# Reading a nanobody's interface with a thioesterase family protein

The starting design is a nanobody that sits against a thioesterase family protein, covering a patch of its strands and a neighbouring loop. Every structure and binding effect described here is computed, not observed.

Target sequence: METFTCTVPVRFSDLDAAGVVNNAVYATYLEEARVAFAREVVGIDGHDEFPFFVVSLDLEYHAPIRELADVTVAVTVQHVGETSFTLAYELTVDDHLVAEAETVQVAVDFETGEKRPVPEEWRARLG

Starting nanobody: EVQLVESGGGVVQPGGSLRLSCVASRIISRLLLLAWYRQTPGNQRDWLATISFGGNIKYADSVKGRFTVSRDNAKNTVYLQMNSLRPEDTALYYCRDILYDYWGQGTLVTVSS

Folding the sequences together gives this model.
């Protein structure tokens, strides 16, 4: 299974008073990577064409992120279900692991609120 | 078994406000994807809004700007704040756990002069 990789810059506003990235901000790096994944791997544009809700986030912190750096996020499709798919993430700074995560995305029809099958264009690209 | 209970319905004049609550039984640790629907007699249930555990929300166009969804994860509760109510908002309001397809029994909202 192929790994998609992107980089996310640490912003000054991400740092807390101790000079490290606030733990809550790591989830925003996952979201940025997910958007990049959708655009580059699936070929959709932007956040507004993401027909899923993220319903689960598991995040394990391994090391602090200090200073303004680029976070490398490696994204792997771990599982594709009927109405959902799971992404696994490895976050590194200068090749050192800083966090690992998983998210589960559930497909939803935003006209009816119904859970739906993963759209075919997504399924074809998720593997 | 998951039990969802809506509350907060009642009678209100046009232009008024109500806040509905949807509480899951303590058997469910988290409401991962919860939606609000409403239904008038003889019609299908209309989707209003969905909120994820992480706080992402989508609204139906018909209620954008008037209805707001929020959640209190510690209480396993989701709220529907309804403002600027109109007679057309008169309906039985349901919450639904989308992932497991559980529905509450509904709470009645009546908007009348």
């Amino acid at each position: 299974m192929e790994t998609f990789t992107c980089t996310v810059p640490v912003r000054f506003s991400d740092l807390d008073a101790a000079g490290v990235v606030n733990n809550a901000v790591y989830a925003t790096y996952l979201e940025e990577a997910r958007v990049a994944f959708a655009r580059e791997v699936v070929g959709i544009d932007g956040h507004d064409e993401f027909p899923f809700f993220v319903v689960s986030l598991d995040l394990e912190y391994h090391a602090p992120i200090r200073e303004l750096a680029d976070v490398t996020v490696a994204v792997t499709v771990q599982h594709v279900g009927e109405t959902s798919f799971t992404l696994a993430y490895e976050l590194t700074v200068d090749d050192h692991l800083v966090a690992e995560a998983e998210t589960v995305q559930v497909a939803v029809d935003f006209e009816t609120g119904e859970k739906r099958p993963v759209p075919e264009e997504w399924r074809a690209r998720l593997g | 078994e998951v039990q969802l209970v809506e509350s907060g319905g009642g009678v209100v004049q046009p232009g008024g406000s109500l806040r509905l609550s949807c509480v899951a039984s303590r058997i469910i640790s988290r409401l991962l994807l919860l939606a609000w629907y409403r239904q008038t007699p003889g019609n299908q249930r209309d989707w209003l809004a969905t909120i994820s555990f992480g706080g992402n929300i989508k609204y139906a166009d018909s209620v954008k700007g008037r209805f707001t969804v929020s959640r209190d994860n510690a209480k396993n509760t989701v709220y529907l704040q309804m403002n600027s109510l109109r007679p057309e908002d008169t309906a039985l309001y349901y919450c639904r756990d989308i992932l497991y397809d559980y529905w509450g029994q509904g709470t009645l909202v009546t908007v009348s002069s």

Numbering is sequential along each chain, not by an antibody scheme. Target F53 is surrounded by binder L33 in CDR1 and T50, N56 and K58 in CDR2, while target V55 meets binder L33 and L99. The target loop from F110 to K115 lies against the binder's framework residues Y37 and W47 and its CDR3. All mutations are in the binder, and each variant is made from the working design, the best so far.

## CDR3 and the target loop

Suppose someone swaps in I57T/R96Y/L99P. Is that an upgrade for binding? Binder I57 grazes target F53, R96 forms a salt bridge with target E114, and L99 rests on target V55 and V106 while making a backbone hydrogen bond to K115. The prediction is a severe downgrade, with no reliable pose. Proline has no backbone NH to donate and tyrosine no positive charge, so both polar links may suffer.

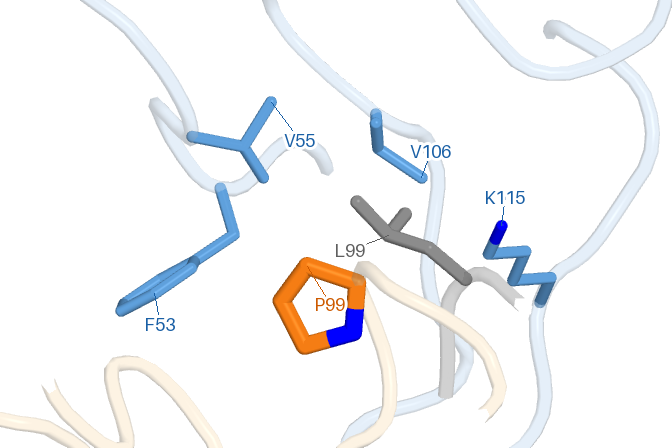
L99P beside target F53, V55, V106 and K115, with the old side chain gray, the new one orange and target residues blue. Only one of the repeated predictions is pictured each time, with dashes for its possible hydrogen bonds; a bond that most other predictions lack is treated as absent in the text.

Does L32P/T50N/L99S hold the target more tightly? Binder L32 brushes target V55, T50 leans on target F53, and L99 covers target V55 and V106. Seemingly not; the predicted grip loosens drastically, and the binder cannot be placed confidently. Serine offers the valines little nonpolar surface, and proline may distort CDR1.

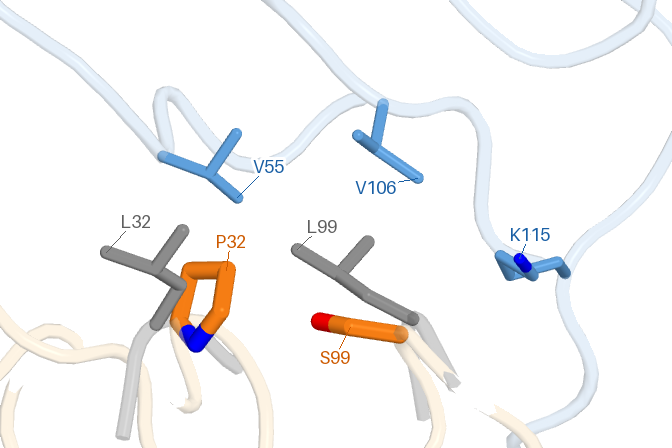
L99S and L32P with target V55, V106 and K115.

Does F53P/R96K/I98N strengthen or weaken the complex? The binder's own F53 skims target V55, R96 pairs with target E114, and I98 lies against target K115. It greatly weakens the modelled complex, leaving no dependable pose. Lysine keeps the charge, but its shorter reach, the rigid proline or the polar asparagine could each be responsible.

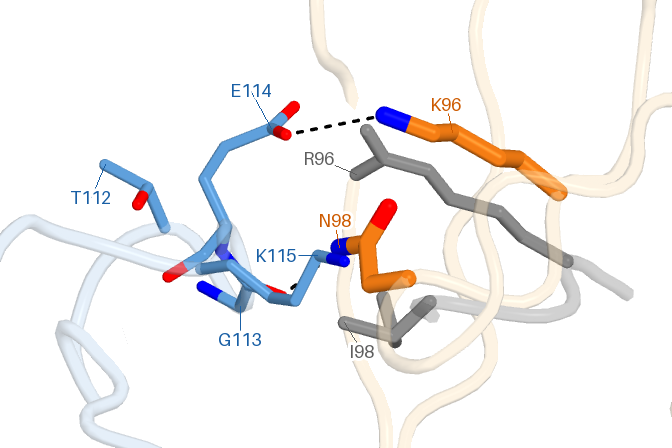
I98N and R96K with target T112, G113, E114 and K115.

## CDR2 and the target strand

Is L32I/G54Y/R96A a gain-of-affinity change? Binder L32 only brushes target V55, G54 has no lasting contact, and R96 holds the salt bridge to target E114. Yes, predicted affinity improves, and this becomes the working design.

Binder I32 now settles on target V55, and Y54 lies along target V54, V55, S56 and L57, hydrogen bonding to the L57 backbone. Binder A96 makes no steady contact. A ring covering strand surface that glycine cannot reach plausibly outweighs the lost salt bridge, although the mutations arrive together and none can take sole credit.

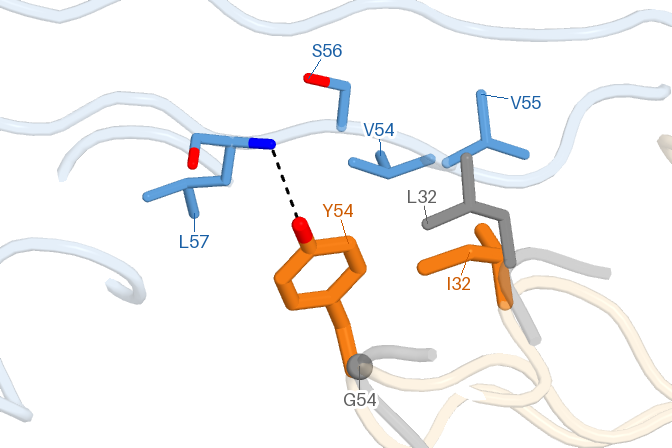
G54Y and L32I with target V54, V55, S56 and L57.

After I32G/S52A/I98L, does the nanobody bind more or less avidly? Binder I32 sits on target V55, S52 grazes target F53 and V54, and I98 now only skims target G113 to K115. Far less avidly, the prediction suggests, and no convincing pose emerges. Glycine removes the side chain that meets the valine and may also loosen CDR1.

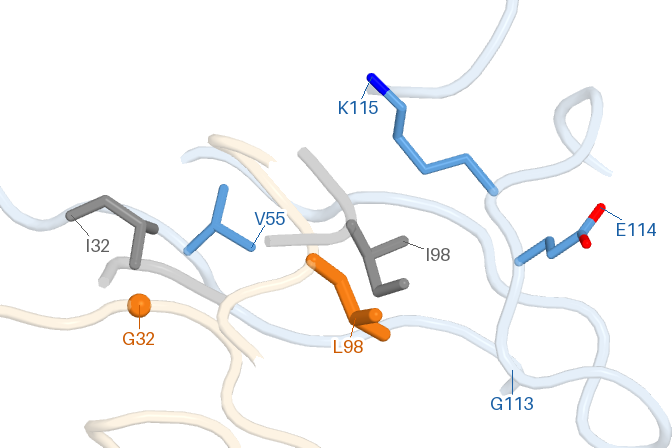
I98L and I32G with target V55, G113, E114 and K115.

Suppose S52A/Y54N/I98L goes in, altering the light contacts of binder S52 and I98 and the tyrosine along target V54 to L57. Would that be an upgrade? No, it is a predicted downgrade. Binder A52 and L98 still touch lightly, while N54 just reaches target V54. The lost strand coverage and hydrogen bond are the likeliest cause.

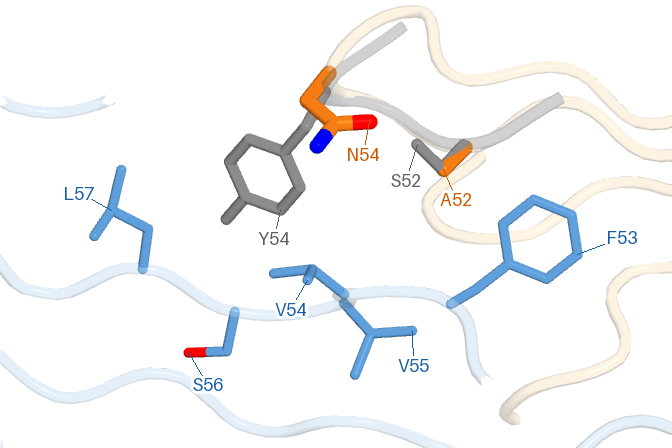
Y54N and S52A with the target strand from F53 to L57.

Does S52T/Y54F/I98P grip more tightly? Again, binder Y54 covers the strand, S52 grazes it, and I98 skims the target loop. Apparently not; the computed grip is much looser and the pose uncertain. Phenylalanine keeps the ring without the hydroxyl, but a branched threonine or a proline in CDR3 could matter as much.

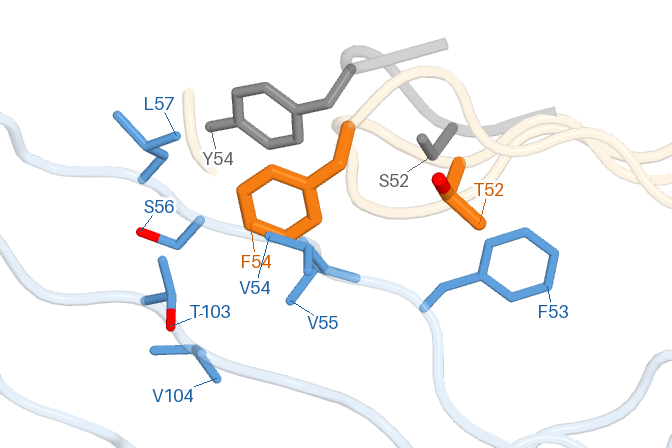
Y54F and S52T, laid onto the working design's pose, with target F53 to L57, T103 and V104.

Does Y54R/N56E/I98L make the complex stronger or weaker? Besides the strand-covering Y54 and lightly engaged I98, it replaces binder N56, which rests on target F53. Much weaker, by prediction, with no trustworthy placement. Two charged side chains may be poor partners for this largely nonpolar patch, since burying a charge means stripping away its water.

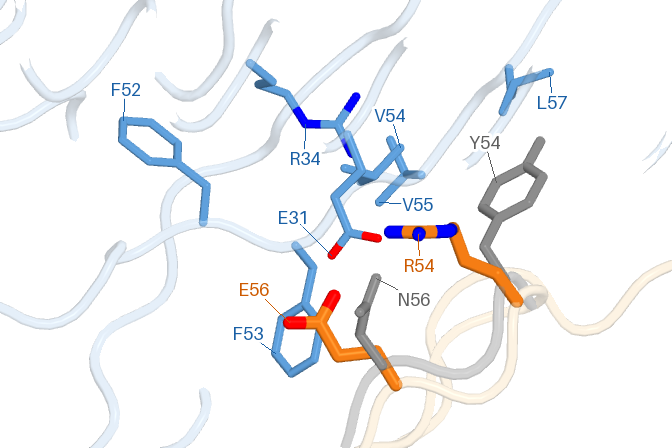
Y54R and N56E with target E31, R34, F52 to V55 and L57.

## Around target F53

Does Y54N/I57S/K58I gain affinity? Binder Y54 lines the strand, I57 grazes target F53, and K58 lies against target F53 and F110. No, it reduces predicted affinity. Binder I58 keeps both aromatic partners, but N54 and S57 make no lasting contact. Binder N56 leaves target F53 as S52 settles onto it, and binder F53 meets target V55. These gains apparently fall short of replacing the tyrosine.

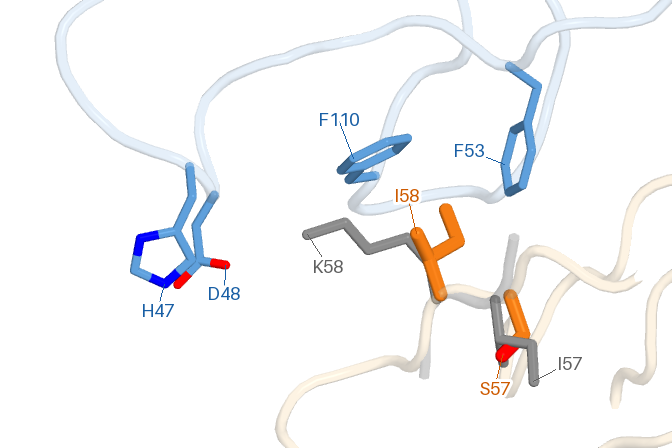
K58I and I57S with target H47, D48, F53 and F110.

With T50E/Y54R/K58F, is binding more or less avid? Binder T50 and K58 both contact target F53, with Y54 further along the strand. It is expected to be far less avid, and the pose is unresolved. Glutamate may put a charge against the target's phenyl ring just as the tyrosine's packing is removed.

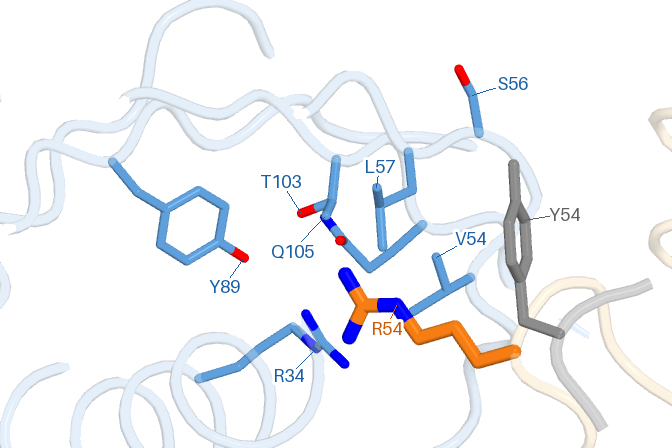
Y54R, laid onto the working design's pose, with target residues including R34, V54, S56 and L57.

Suppose someone introduces F53L/N56G/A96R. Would binding be upgraded? Binder F53 and A96 have no steady partners, while N56 rests on target F53. Yes, the prediction is an upgrade, and these mutations join L32I/G54Y in the working design.

Restored binder R96 pairs with target E114 again. Binder L53 stays unengaged and G56 merely brushes target F53, but S52 gains a hydrogen bond to the target V54 backbone, while Y54 loses its bond to target L57. The salt bridge probably helps, and glycine may let CDR2 settle differently against the strand.

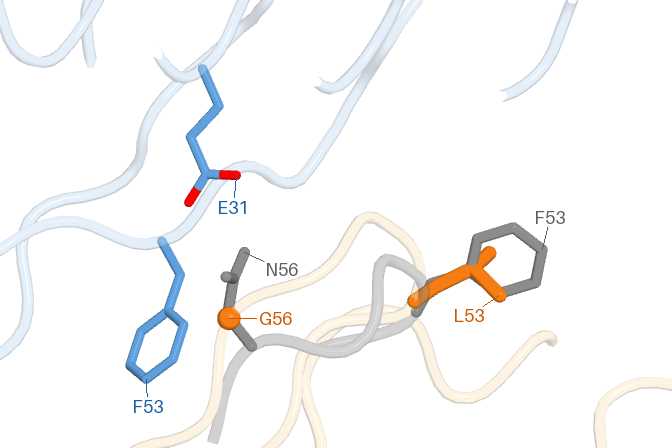
N56G and F53L with target E31 and F53.

Does Y54N/I98L/Y100N hold on more tightly? Binder Y54 still spans target V54 to L57, I98 now presses on target K115, and Y100 has no steady contact. Seemingly not; the modelled grip slackens greatly. Binder L98 keeps its partner and N100 stays free, but N54 scarcely reaches target V54, and binder S52 loses its hydrogen bond. The tyrosine may both cover the strand and steady its neighbour.

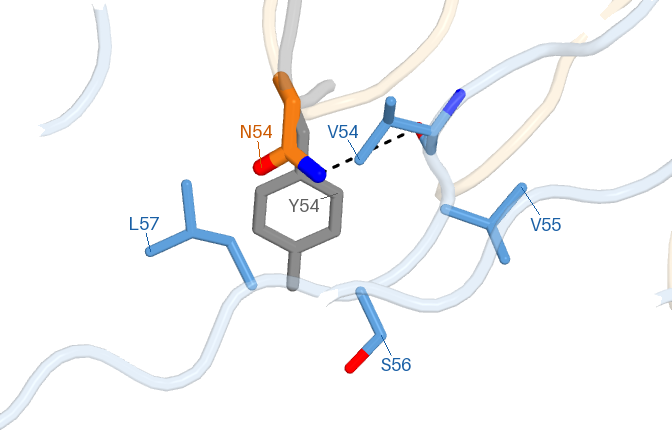
Y54N with target V54, V55, S56 and L57.

Does S52W/Y54V/R96K strengthen or weaken the complex? Binder S52 touches target F53 and bonds to the V54 backbone, while binder Y54 covers the strand and R96 pairs with target E114. The computed complex weakens sharply and has no reliable pose. Tryptophan may be too bulky for serine's place, and valine too short for tyrosine's.

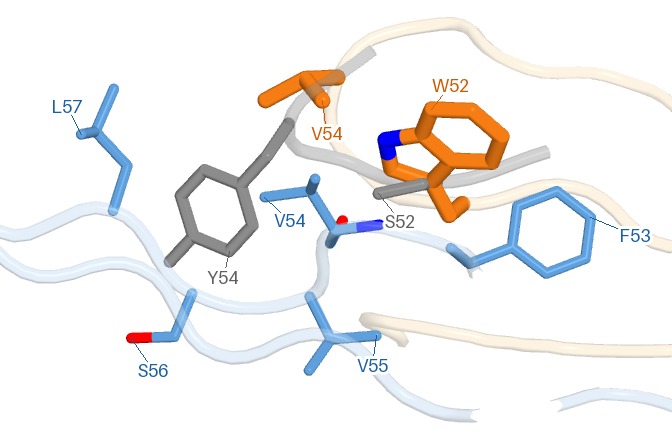
Y54V and S52W with the target strand from F53 to L57.

Is S52A/K58I/I98L a gain in affinity? Binder S52 bonds to the strand, I98 rests on target K115, and K58 now forms a salt bridge with target E49 besides touching F53 and F110. No, predicted affinity falls steeply.

Binder A52 and I58 keep their packing but lose the hydrogen bond and salt bridge. Binder L98 only grazes the target loop, and Y37 trades its bond to the target T112 backbone for one to E114. Nonpolar contact alone seems a poor substitute for these polar links.

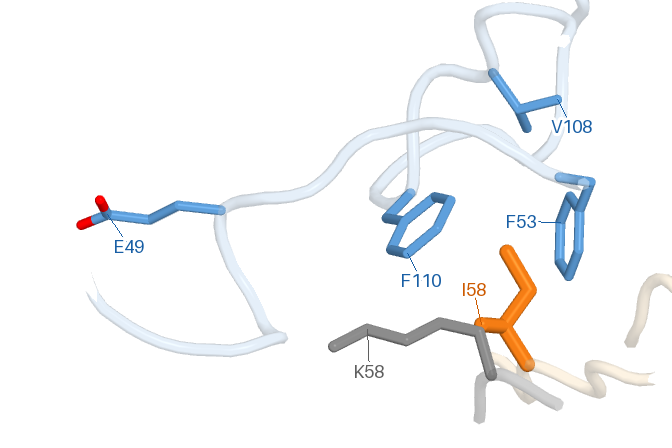
K58I with target E49, F53, V108 and F110.

After Y54F/G56Y/K58F, does the nanobody bind more or less avidly? Binder Y54 lines the strand, G56 brushes target F53, and K58 engages target E49, F53 and F110. Much less avidly, according to the prediction, which gives no firm pose. Two added rings may crowd target F53, and phenylalanine cannot form lysine's salt bridge.

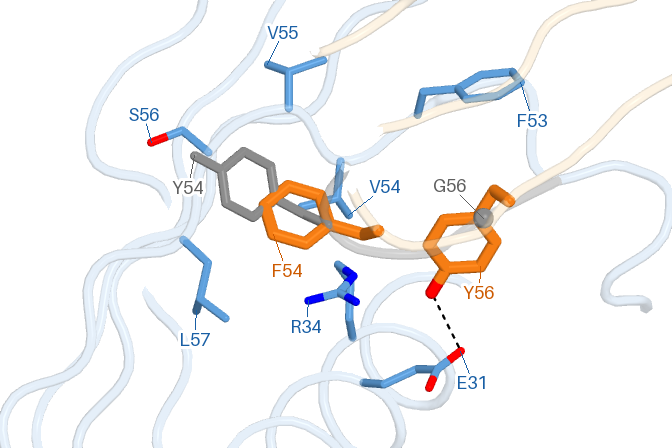
Y54F and G56Y with target E31, R34 and F53 to L57.

## Target E114 and the nonpolar patch

Suppose L33P/Y54K/R96D is swapped in. Is that an upgrade? Binder L33 sits on target F53 and V55, Y54 on the strand, and R96 opposite target E114. No, it is a large predicted downgrade, without a credible pose. Aspartate would likely repel the glutamate, while proline and lysine may disrupt the nonpolar packing.

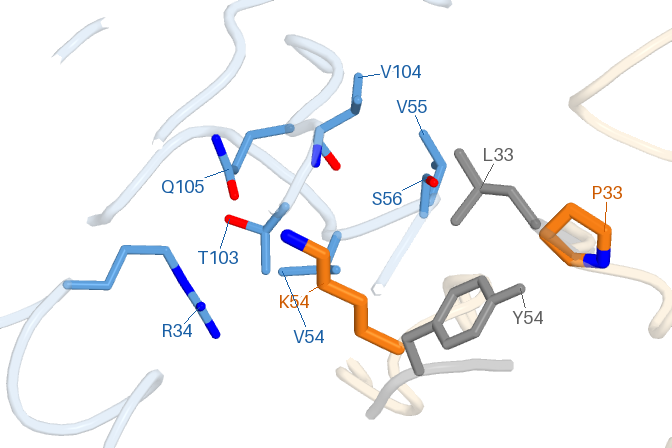
Y54K and L33P, laid onto the working design's pose, with target R34, V54 to S56 and T103 to Q105.

Does L33G/T50I/R96H cling more tightly? Binder L33 and T50 share target F53, L33 also covers target V55, and R96 pairs with target E114. It seems not; the predicted hold is far weaker and the placement uncertain. Glycine probably leaves a gap, and histidine is shorter than arginine and mostly uncharged.

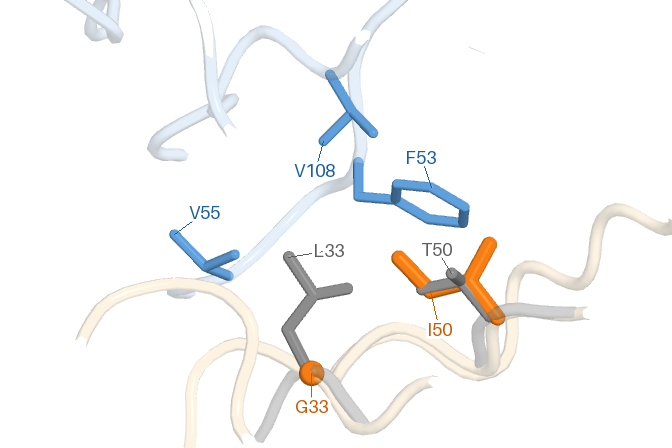
L33G and T50I, laid onto the working design's pose, with target F53, V55 and V108.

Does G56L/K58R/R96N strengthen or weaken the complex? Binder G56 skims target F53, while K58 and R96 pair with target E49 and E114 respectively. It weakens the modelled complex severely, and no pose is dependable. Arginine preserves the charge at 58, but asparagine removes it at 96, and leucine may not suit the backbone shape that glycine allows.

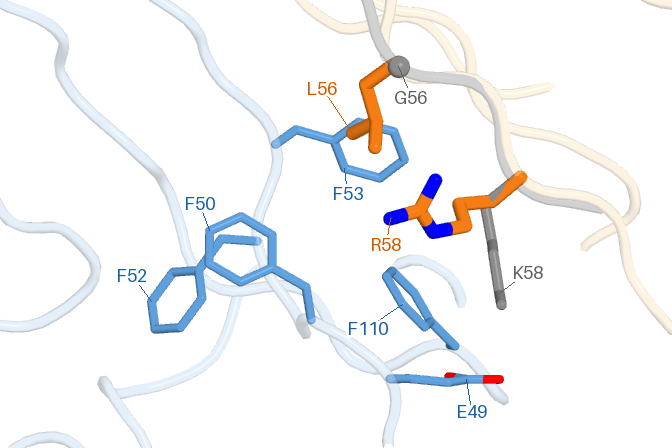
K58R and G56L, laid onto the working design's pose, with target E49, F50, F52, F53 and F110.

## The whole interface

The best design carries L32I/F53L/G54Y/N56G, with its original R96 restored. It has a confidently modelled interface and is predicted to bind far better than the start.

Final nanobody: EVQLVESGGGVVQPGGSLRLSCVASRIISRLILLAWYRQTPGNQRDWLATISLYGGIKYADSVKGRFTVSRDNAKNTVYLQMNSLRPEDTALYYCRDILYDYWGQGTLVTVSS

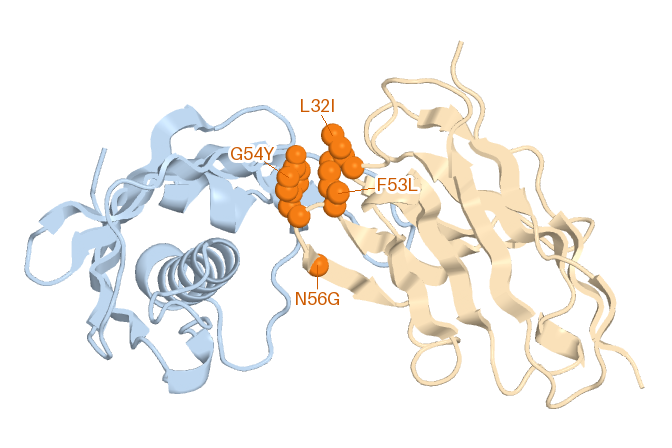
The final complex, with the target pale blue, the binder pale orange and side chains that differ from the start as orange spheres.

Because mutations always come in groups, the preference at each position is an inference. The predictions favor nonpolar cover for target F53 and V55, supplied by binder I32, L33, L99 and the small T50, and a tyrosine at binder 54 along the target strand. Nearby, they favor serine at binder 52 to bond with the target backbone, and glycine at 56.

Around that patch, they favor binder K58 facing target E49 and binder R96 facing target E114, with binder Y37, W47 and I98 against the target loop. They argue against prolines in the contacting loops, new charges or extra bulk around target F53, shrinking the side chains that cover the strand, and trading polar links for packing alone.